# A minibinder against a GIY-YIG domain protein

The target is a GIY-YIG domain-containing protein from Chlorobium phaeobacteroides, and the sequence used may be just one domain of it. The binder is a helical minibinder of 71 residues. All structures and changes in binding described here are computed, and none has been checked by measurement.

Target sequence: METSESTGPCSLYILYSEEADRYNAGISRDPYRRLVFHNSMERGFTSRYRPWKLLYVKEYPSRIEAQRAEKKVKSWKSRKMTEKVIKGELSV

Starting binder: MSPALAARIRAELERLLPLLKAAAARDDSRRFAIYATEMAEIFRKYGGGEGEFRDIAREFNRVSMRFARQQ

In silico complex, binder last:
């Protein structure tokens, strides 16, 4: 999918699937188009648990900063920590 | 499903589909995602692919796949 263009802002996003009761974090320069992509795919893990909802978006000045935030969120491997980010109770 | 409920659901999908298409025409991914999410939730709750709203679900999927593949 869309990967590195080194220029311009990039966002951390967090998706939620009611069917799976799961969160999925990622980064994208266009998180809204990325959401449509995940909800439109006929194949892959995420297509099985459509629809996904976009619960969190935070824009960073660069891809590097967004990657750092994504790595931090994923490193916790914690549903509760992810939910705190979504609620604004924990900054990334 | 009652005929009255089915009519209400169809009316809502028919209201949303032009909005979805208009957002696609403007390359407005934020608005597109909003309308697409609303339609997807309706299809999840009331059946889409093989149900009463199969015609609209097929068009929704076609528009969404095309939009997702741009750029």
């Amino acid at each position: 999918m869309e990967t590195s263009e080194s220029t311009g802002p990039c966002s951390l996003y967090i998706l939620y699937s009611e069917e799976a009761d799961r969160y999925n974090a990622g980064i994208s320069r266009d998180p809204y188009r990325r959401l449509v992509f995940h909800n439109s795919m006929e194949r892959g893990f995420t297509s099985r648990y459509r629809p996904w909802k976009l619960l969190y978006v935070k824009e960073y000045p660069s891809r590097i900063e967004a990657q750092r935030a994504e790595k931090k969120v994923k490193s916790w491997k914690s549903r509760k920590m992810t939910e705190k980010v979504i609620k604004g109770e924990l900054s990334v | 499903m009652s005929p009255a409920l089915a009519a209400r659901i169809r009316a809502e999908l028919e209201r949303l589909l032009p909005l979805l298409k208009a957002a696609a025409a403007r390359d407005d991914s934020r608005r597109f995602a909003i309308y697409a999410t609303e339609m997807a939730e309706i299809f999840r709750k009331y059946g889409g692919g093989e149900g009463e709203f199969r015609d609209i679900a097929r068009e929704f999927n076609r528009v969404s796949m095309r939009f997702a593949r741009q750029q």

The site centers on a target helix carrying Tyr32, Arg33, Leu35, Val36, Phe37, Asn39 and Ser40. Around it lie the loop residues Glu18, Glu19, Asp30, Met41, Glu42, Arg50, Pro51 and Trp52, and Lys53 on a strand. The binder faces this surface with its helices 2 and 3. Each mutant is built on, and compared with, the baseline, meaning the best design so far.

## Helix 2 along the target helix

S29Y replaces a binder serine that hydrogen-bonds to target Asp30 and rests against target Tyr32 and Arg33. Predicted binding is much weaker, and the baseline stands. The mutant has no reliable modelled position on the target. A tyrosine ring is probably too large for a spot so close to the target helix.

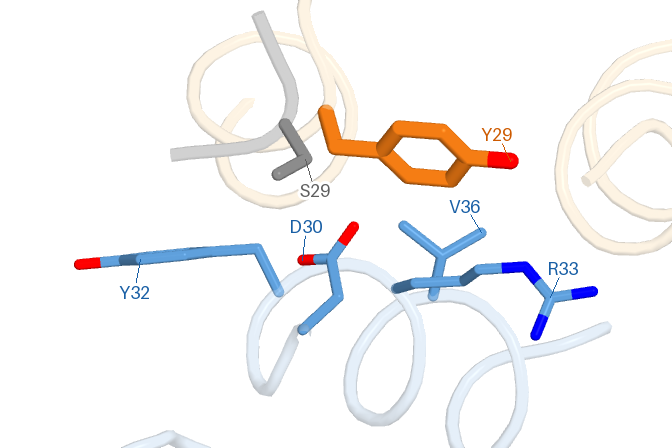
S29Y near target Asp30, Tyr32, Arg33 and Val36, with the old side chain in gray, the new one in orange and target residues in blue. Dashes in these pictures mark polar contacts in a single prediction; the description keeps to bonds found in a majority of the models.

A40L enlarges a binder alanine that only grazes target Pro51. This mutant outperforms the starting design in silico and becomes the baseline. The leucine lies against target Asn39 and Pro51, and likely fills space that a methyl group leaves open. The proline ring makes a good nonpolar partner for it.

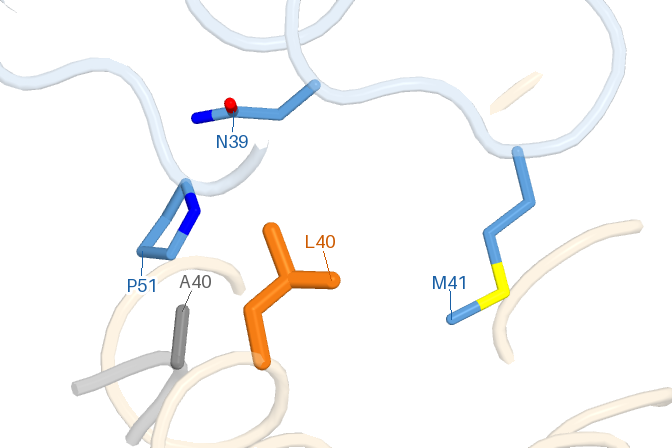
A40L with target Asn39, Met41 and Pro51.

F32V/A36F/N61Q changes both binder helices. In helix 2, Phe32 touches target Val36 and Ala36 has no consistent partner, while Asn61 in helix 3 leans on target Met41. The modelled interaction gets stronger, and all three edits are carried forward.

Binder Val32 keeps the contact with target Val36, and the new Phe36 covers target Asn39 and Ser40. Binder Gln61 hydrogen-bonds to the backbone of target Ser40 and to target Arg50, and lies along target Glu42. Binder Ala33 now meets target Leu35, and binder Leu40 reaches target Arg50. The relocated ring and the longer amide are both plausible contributors, but this mutant cannot separate them.

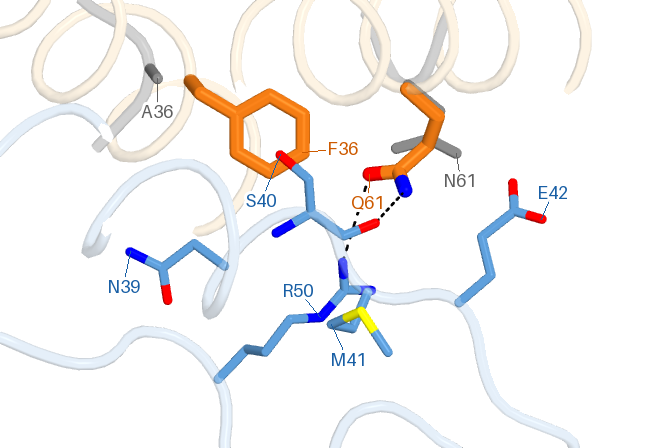
N61Q and A36F with target Asn39, Ser40, Met41, Glu42 and Arg50.

A33N/L40M alters binder Ala33, which touches target Leu35, and binder Leu40, which sits against target Asn39, Arg50 and Pro51. The result is a far poorer predicted binder. Asn33 contacts target Tyr32 instead, and Met40 retains only target Asn39. Binder Ser29 also loses target Arg33, and binder Phe36 replaces Val32 on target Val36. Either a polar amide in a nonpolar spot or the loss of leucine's fit could be responsible.

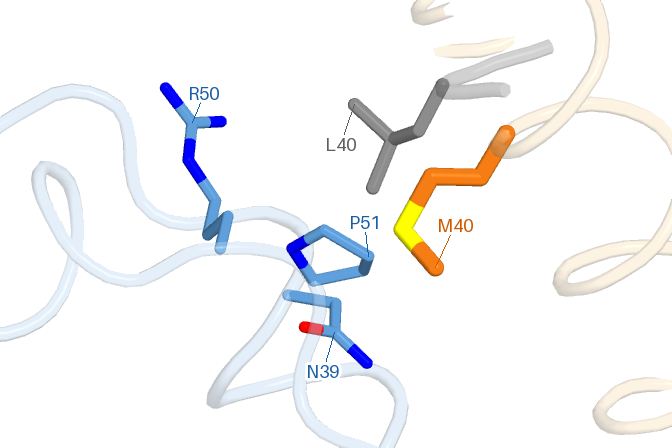
L40M with target Asn39, Arg50 and Pro51.

A33L puts a larger nonpolar residue in place of the binder alanine on target Leu35. It underperforms the baseline in silico. Leu33 touches target Tyr32, Leu35 and Val36, and binder Leu40 and Phe36 pick up target Phe45 and Val36, respectively. However, binder Ser29 comes off target Tyr32 and Arg33, and binder Val32 off target Val36. The added bulk may prop the helices apart, so new contacts at one position need not improve the whole.

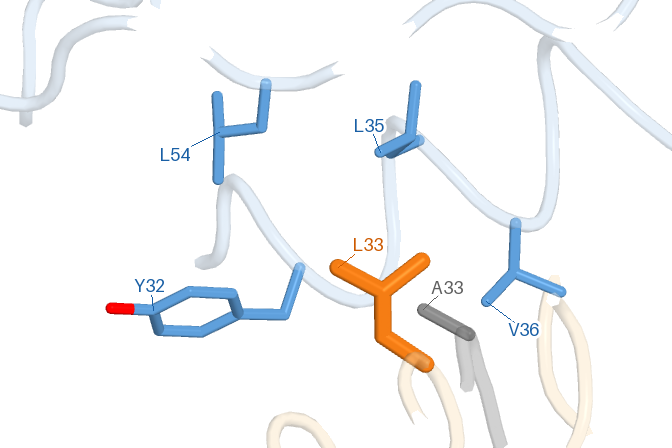
A33L with target Tyr32, Leu35, Val36 and Leu54.

## Helix 3 and the charged rim

M65W exchanges a binder methionine that spans target Phe37, Ser40 and Met41. The modelled interaction gets weaker. Tryptophan keeps the latter two partners but misses target Phe37, perhaps because a rigid ring cannot follow the surface as methionine does.

Helix 2 also rearranges its contacts. Binder Ser29 loses its packing on target Tyr32 and Arg33, and binder Val32 leaves target Val36, while binder Ala33 gains target Tyr32 and binder Phe36 gains target Val36.

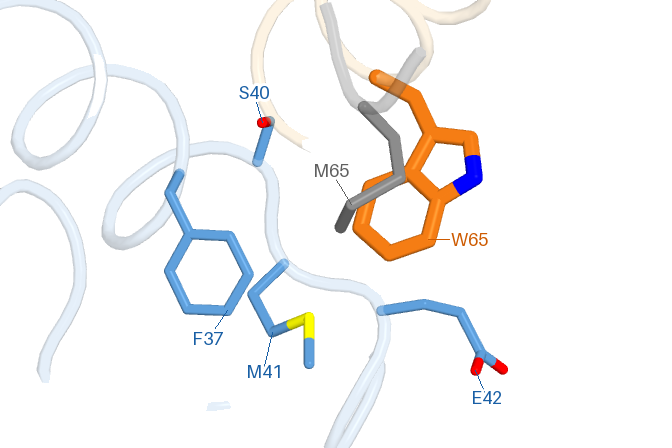
M65W with target Phe37, Ser40, Met41 and Glu42.

In R30A/E41R/A68S, the binder residues replaced are Arg30 on target Tyr32, Glu41 at the fringe of target Pro51, and Ala68 on target Val36 and Phe37. Predicted binding is weaker. Ala30 and Ser68 keep the same partners, Arg41 finds no stable one, and helix 2 rearranges as it does with M65W. A hydroxyl may suit the nonpolar patch at target Val36 and Phe37 poorly, but the contacts single out no edit.

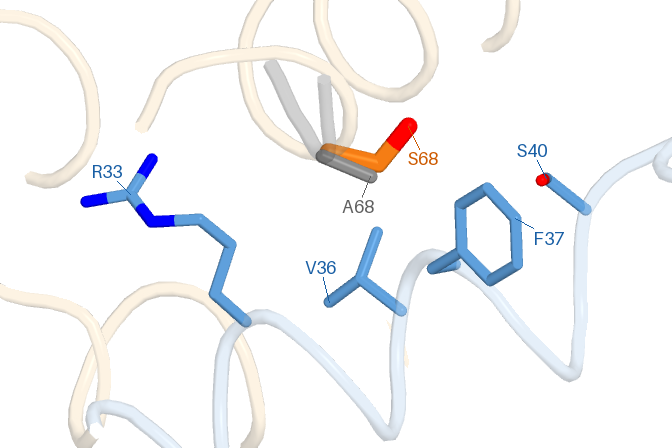
A68S with target Arg33, Val36, Phe37 and Ser40.

T37A/Q61V removes binder Thr37, which brushes target Asn39 and Pro51, and binder Gln61, with its hydrogen bonds to the target Ser40 backbone and Arg50. The baseline remains the better predicted binder. Neither new residue holds a contact, and losing the glutamine's bonds is the likelier cost. The helix 2 rearrangement appears again, and its recurrence with unrelated edits suggests that it says little about any one side chain.

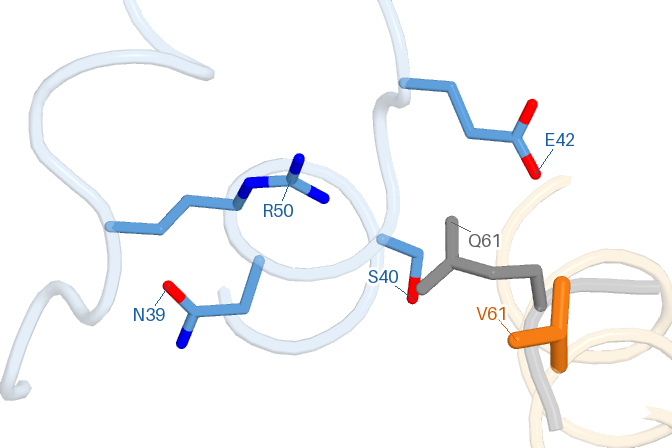
Q61V with target Asn39, Ser40, Glu42 and Arg50.

R44Y acts on a binder arginine that forms a salt bridge with target Glu19 and lies against target Pro51. This mutant underperforms in silico. Tyrosine contacts target Arg50 and Pro51, and helix 2 rearranges as before. Ring packing apparently does not make up for a lost charge pair beside this acidic loop.

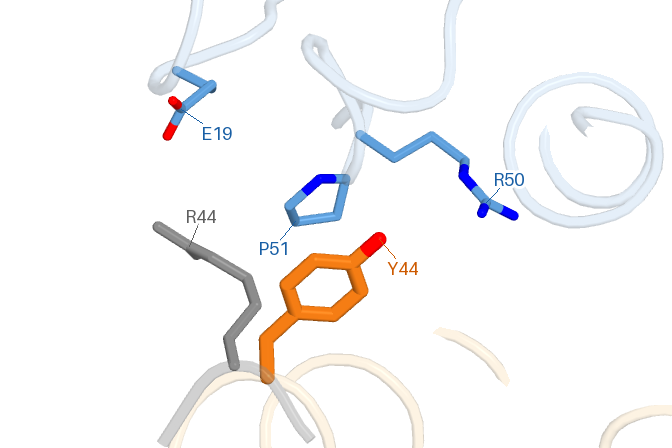
R44Y with target Glu19, Arg50 and Pro51.

## Around target Ser40 and Pro51

E41K/Q61E/M65L changes binder Glu41 near target Pro51, binder Gln61 between target Ser40, Glu42 and Arg50, and binder Met65 across target Phe37, Ser40 and Met41. It is a poorer predicted binder. Lys41 and Glu61 have no lasting contacts, Leu65 touches only target Ser40, and the helix 2 rearrangement returns. Glutamate has glutamine's shape, but it cannot donate a hydrogen bond and may be repelled by target Glu42. The other edits could also contribute.

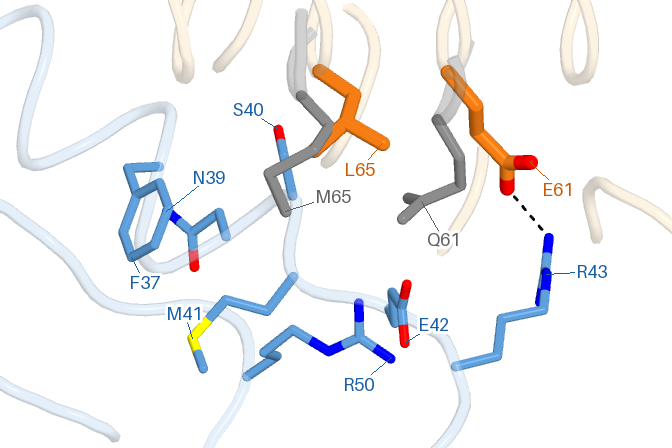
M65L and Q61E with target Phe37, Asn39, Ser40, Met41, Glu42, Arg43 and Arg50.

T37Y/Q61M replaces binder Thr37, loosely placed by target Asn39 and Pro51, and binder Gln61, bonded to target Ser40 and Arg50. Predicted binding weakens. Tyr37 reaches target Lys53 and Met61 reaches target Phe45, with the same rearrangement in helix 2. Methionine has length but no amide, which suggests that reach alone is insufficient at position 61, although the tyrosine's effect is not isolated.

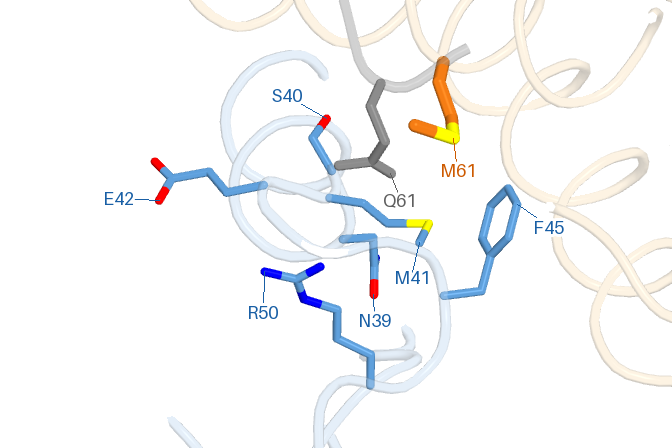
Q61M with target Asn39, Ser40, Met41, Glu42, Phe45 and Arg50.

## From target Asp30 to Arg50

S29G/E41D/M65I edits binder Ser29 at target Asp30, Tyr32 and Arg33, binder Glu41 beside target Pro51, and binder Met65 on target Phe37, Ser40 and Met41. The modelled interaction is weaker than the baseline's. Gly29 only skims target Tyr32 and Val36, Asp41 stays marginal, and Ile65 keeps just target Ser40. Binder Leu40 also loses target Asn39. The missing hydroxyl and the shorter reach at position 65 may both matter.

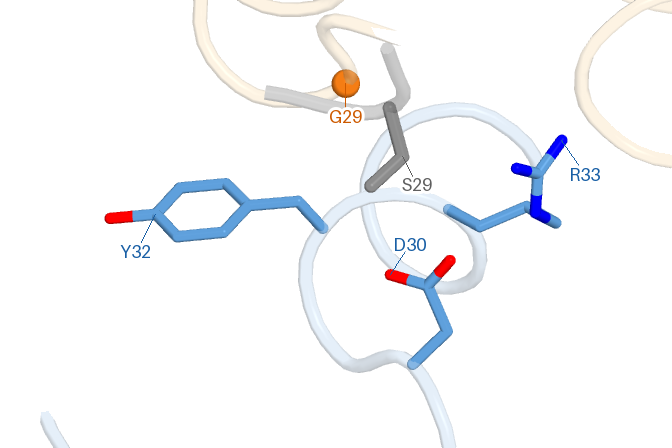
S29G with target Asp30, Tyr32 and Arg33.

S29W/F36T/F67Y changes that same binder serine, along with binder Phe36 over target Asn39 and Ser40. Binder Phe67, also replaced, rests on target Arg33 and shares a backbone hydrogen bond with it. The mutant underperforms by a wide margin in silico, and no dependable binding arrangement emerges. Crowding by tryptophan would agree with S29Y, though the other edits cannot be cleared.

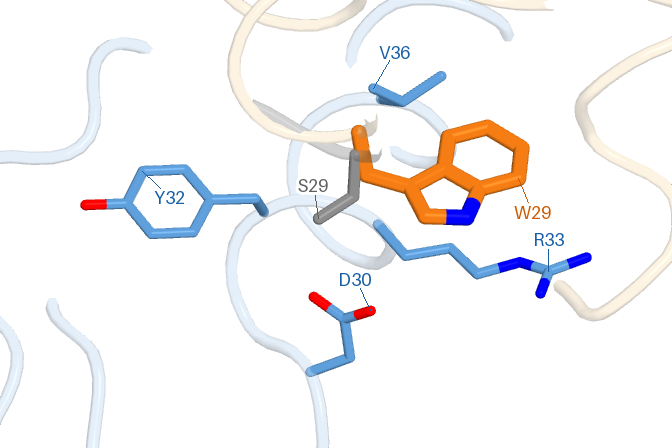
S29W with target Asp30, Tyr32, Arg33 and Val36.

S29G/Q61S shrinks binder Ser29, which bonds to target Asp30, and binder Gln61, which bonds to target Ser40 and Arg50. Predicted binding is weaker. Gly29 again skims target Tyr32 and Val36, and Ser61 hardly reaches target Glu42. Serine is polar but probably too short to stand in for glutamine, and the hydrogen bonds disappear at both edited positions.

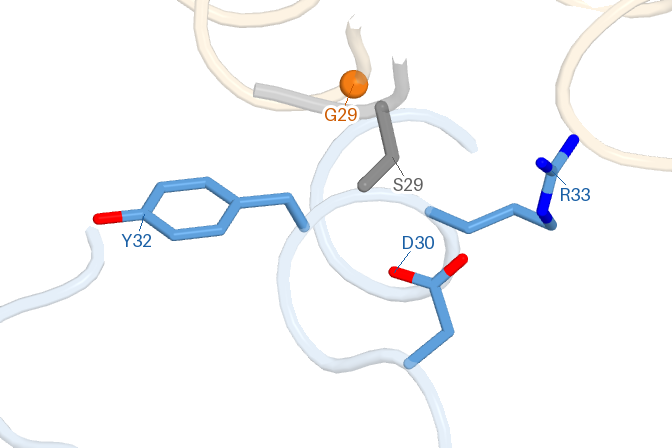
S29G with target Asp30, Tyr32 and Arg33.

Q61V alone replaces the binder glutamine that links the target Ser40 backbone, Glu42 and Arg50. The mutant is a poorer predicted binder. Valine makes no persistent contact, and helix 2 shows the familiar rearrangement. With no other edit present, this is the clearest evidence that the long polar side chain contributes.

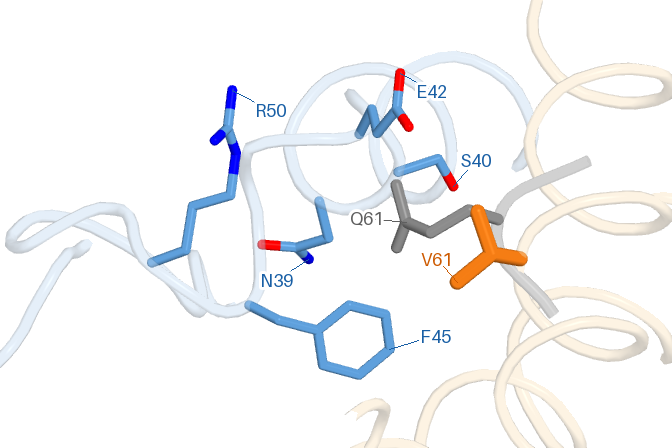
Q61V with target Asn39, Ser40, Glu42, Phe45 and Arg50.

L40K/E41N/Q70A takes binder Leu40 from its place against target Asn39, Arg50 and Pro51. It also changes binder Glu41 and Gln70, which lightly touch target Pro51 and Arg33, respectively. The modelled interaction gets weaker. Lys40 hydrogen-bonds to the backbone of target Asn39 but gives up leucine's packing, while Asn41 and Ala70 remain peripheral. The binder shifts on the target, and the helix 2 rearrangement recurs. A positive charge near target Arg50 is a plausible liability.

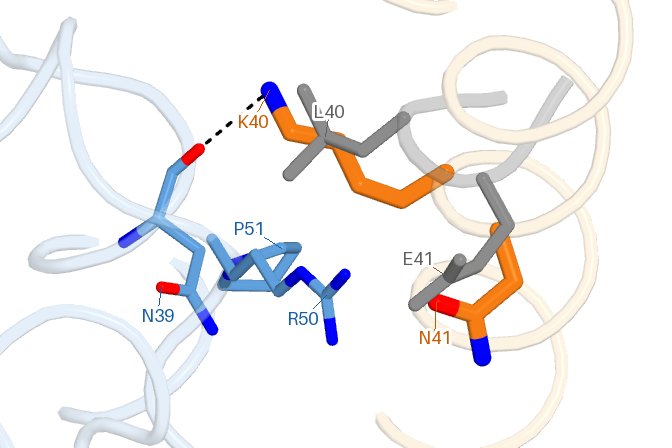
L40K and E41N with target Asn39, Arg50 and Pro51.

T37I/S64A replaces binder Thr37, at the edge of target Asn39 and Pro51, and binder Ser64, which hydrogen-bonds to target Ser40. It outperforms the baseline in silico, and both edits are kept. Ile37 settles against target Leu35, while Ala64 makes only light contact with target Val36 and Ser40. Salt bridges appear between binder Glu41 and target Lys53, and between binder Arg44 and target Glu18. Better nonpolar packing and these charge pairs may outweigh the lost hydrogen bond, but neither edit is tested alone.

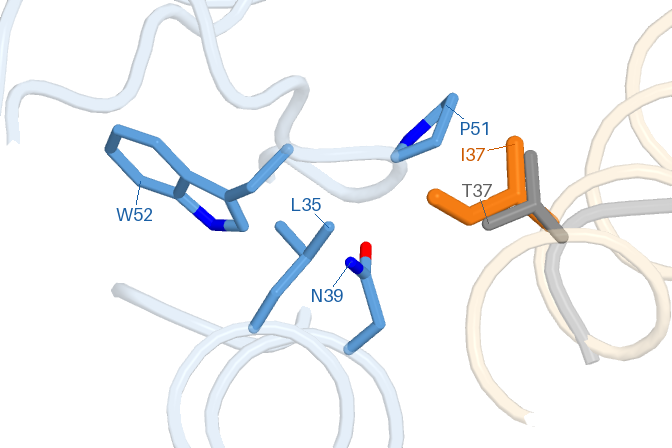
T37I with target Leu35, Asn39, Pro51 and Trp52.

S29Q/L40Q places glutamine at binder Ser29, next to target Asp30, Tyr32 and Arg33, and at binder Leu40, against target Asn39, Arg50 and Pro51. Predicted binding is much weaker than for the new baseline, and the binder cannot be placed with confidence. Excess size at position 29 and lost nonpolar packing at position 40 would each fit the earlier mutants.

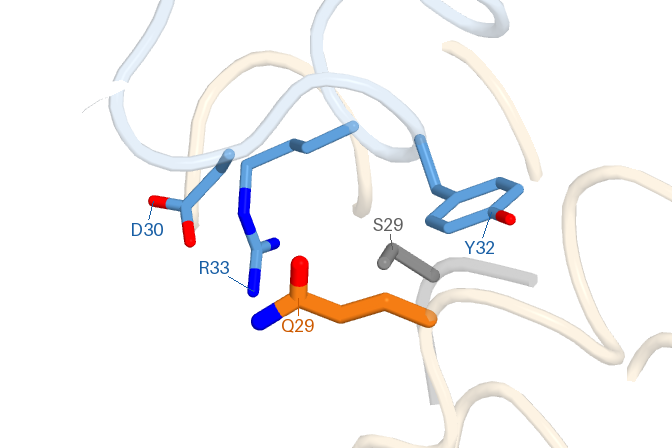
S29Q with target Asp30, Tyr32 and Arg33.

## What the target wants

The best design carries F32V/A36F/T37I/A40L/N61Q/S64A. It is a far better predicted binder than the starting design, and its interface is modelled with confidence.

Final binder: MSPALAARIRAELERLLPLLKAAAARDDSRRVAIYFIEMLEIFRKYGGGEGEFRDIAREFQRVAMRFARQQ

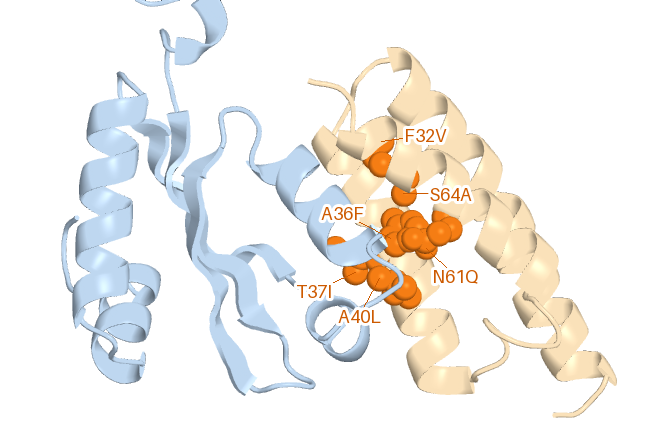
The final complex, with the target in pale blue, the binder in pale orange and side chains that differ from the start as orange spheres.

The predictions favor small residues where binder helix 2 runs closest to the target helix: Ser29 to bond with target Asp30, and Ala33 against target Leu35. Further along, they favor nonpolar side chains, most clearly binder Leu40 against target Asn39, Arg50 and Pro51. Binder Val32 on target Val36, Phe36 over target Asn39 and Ser40, and Ile37 on target Leu35 fit this pattern, though each arrives with other edits.

On helix 3, the predictions favor Gln61, whose amide reaches the target Ser40 backbone, and a flexible Met65, which lies against target Glu42 in the final model. Binder Phe67 and Ala68 cover target Arg33, Val36 and Phe37. At the rim, complementary charges pair binder Asp27 with target Arg33, Glu41 with target Lys53, and Arg44 with target Glu18.

The computed results argue against bulk at binder positions 29 and 33, tryptophan at 65, and giving up the amide at 61 or the positive charge at 44. Less directly, they also disfavor glycine at 29 and polar side chains at 40.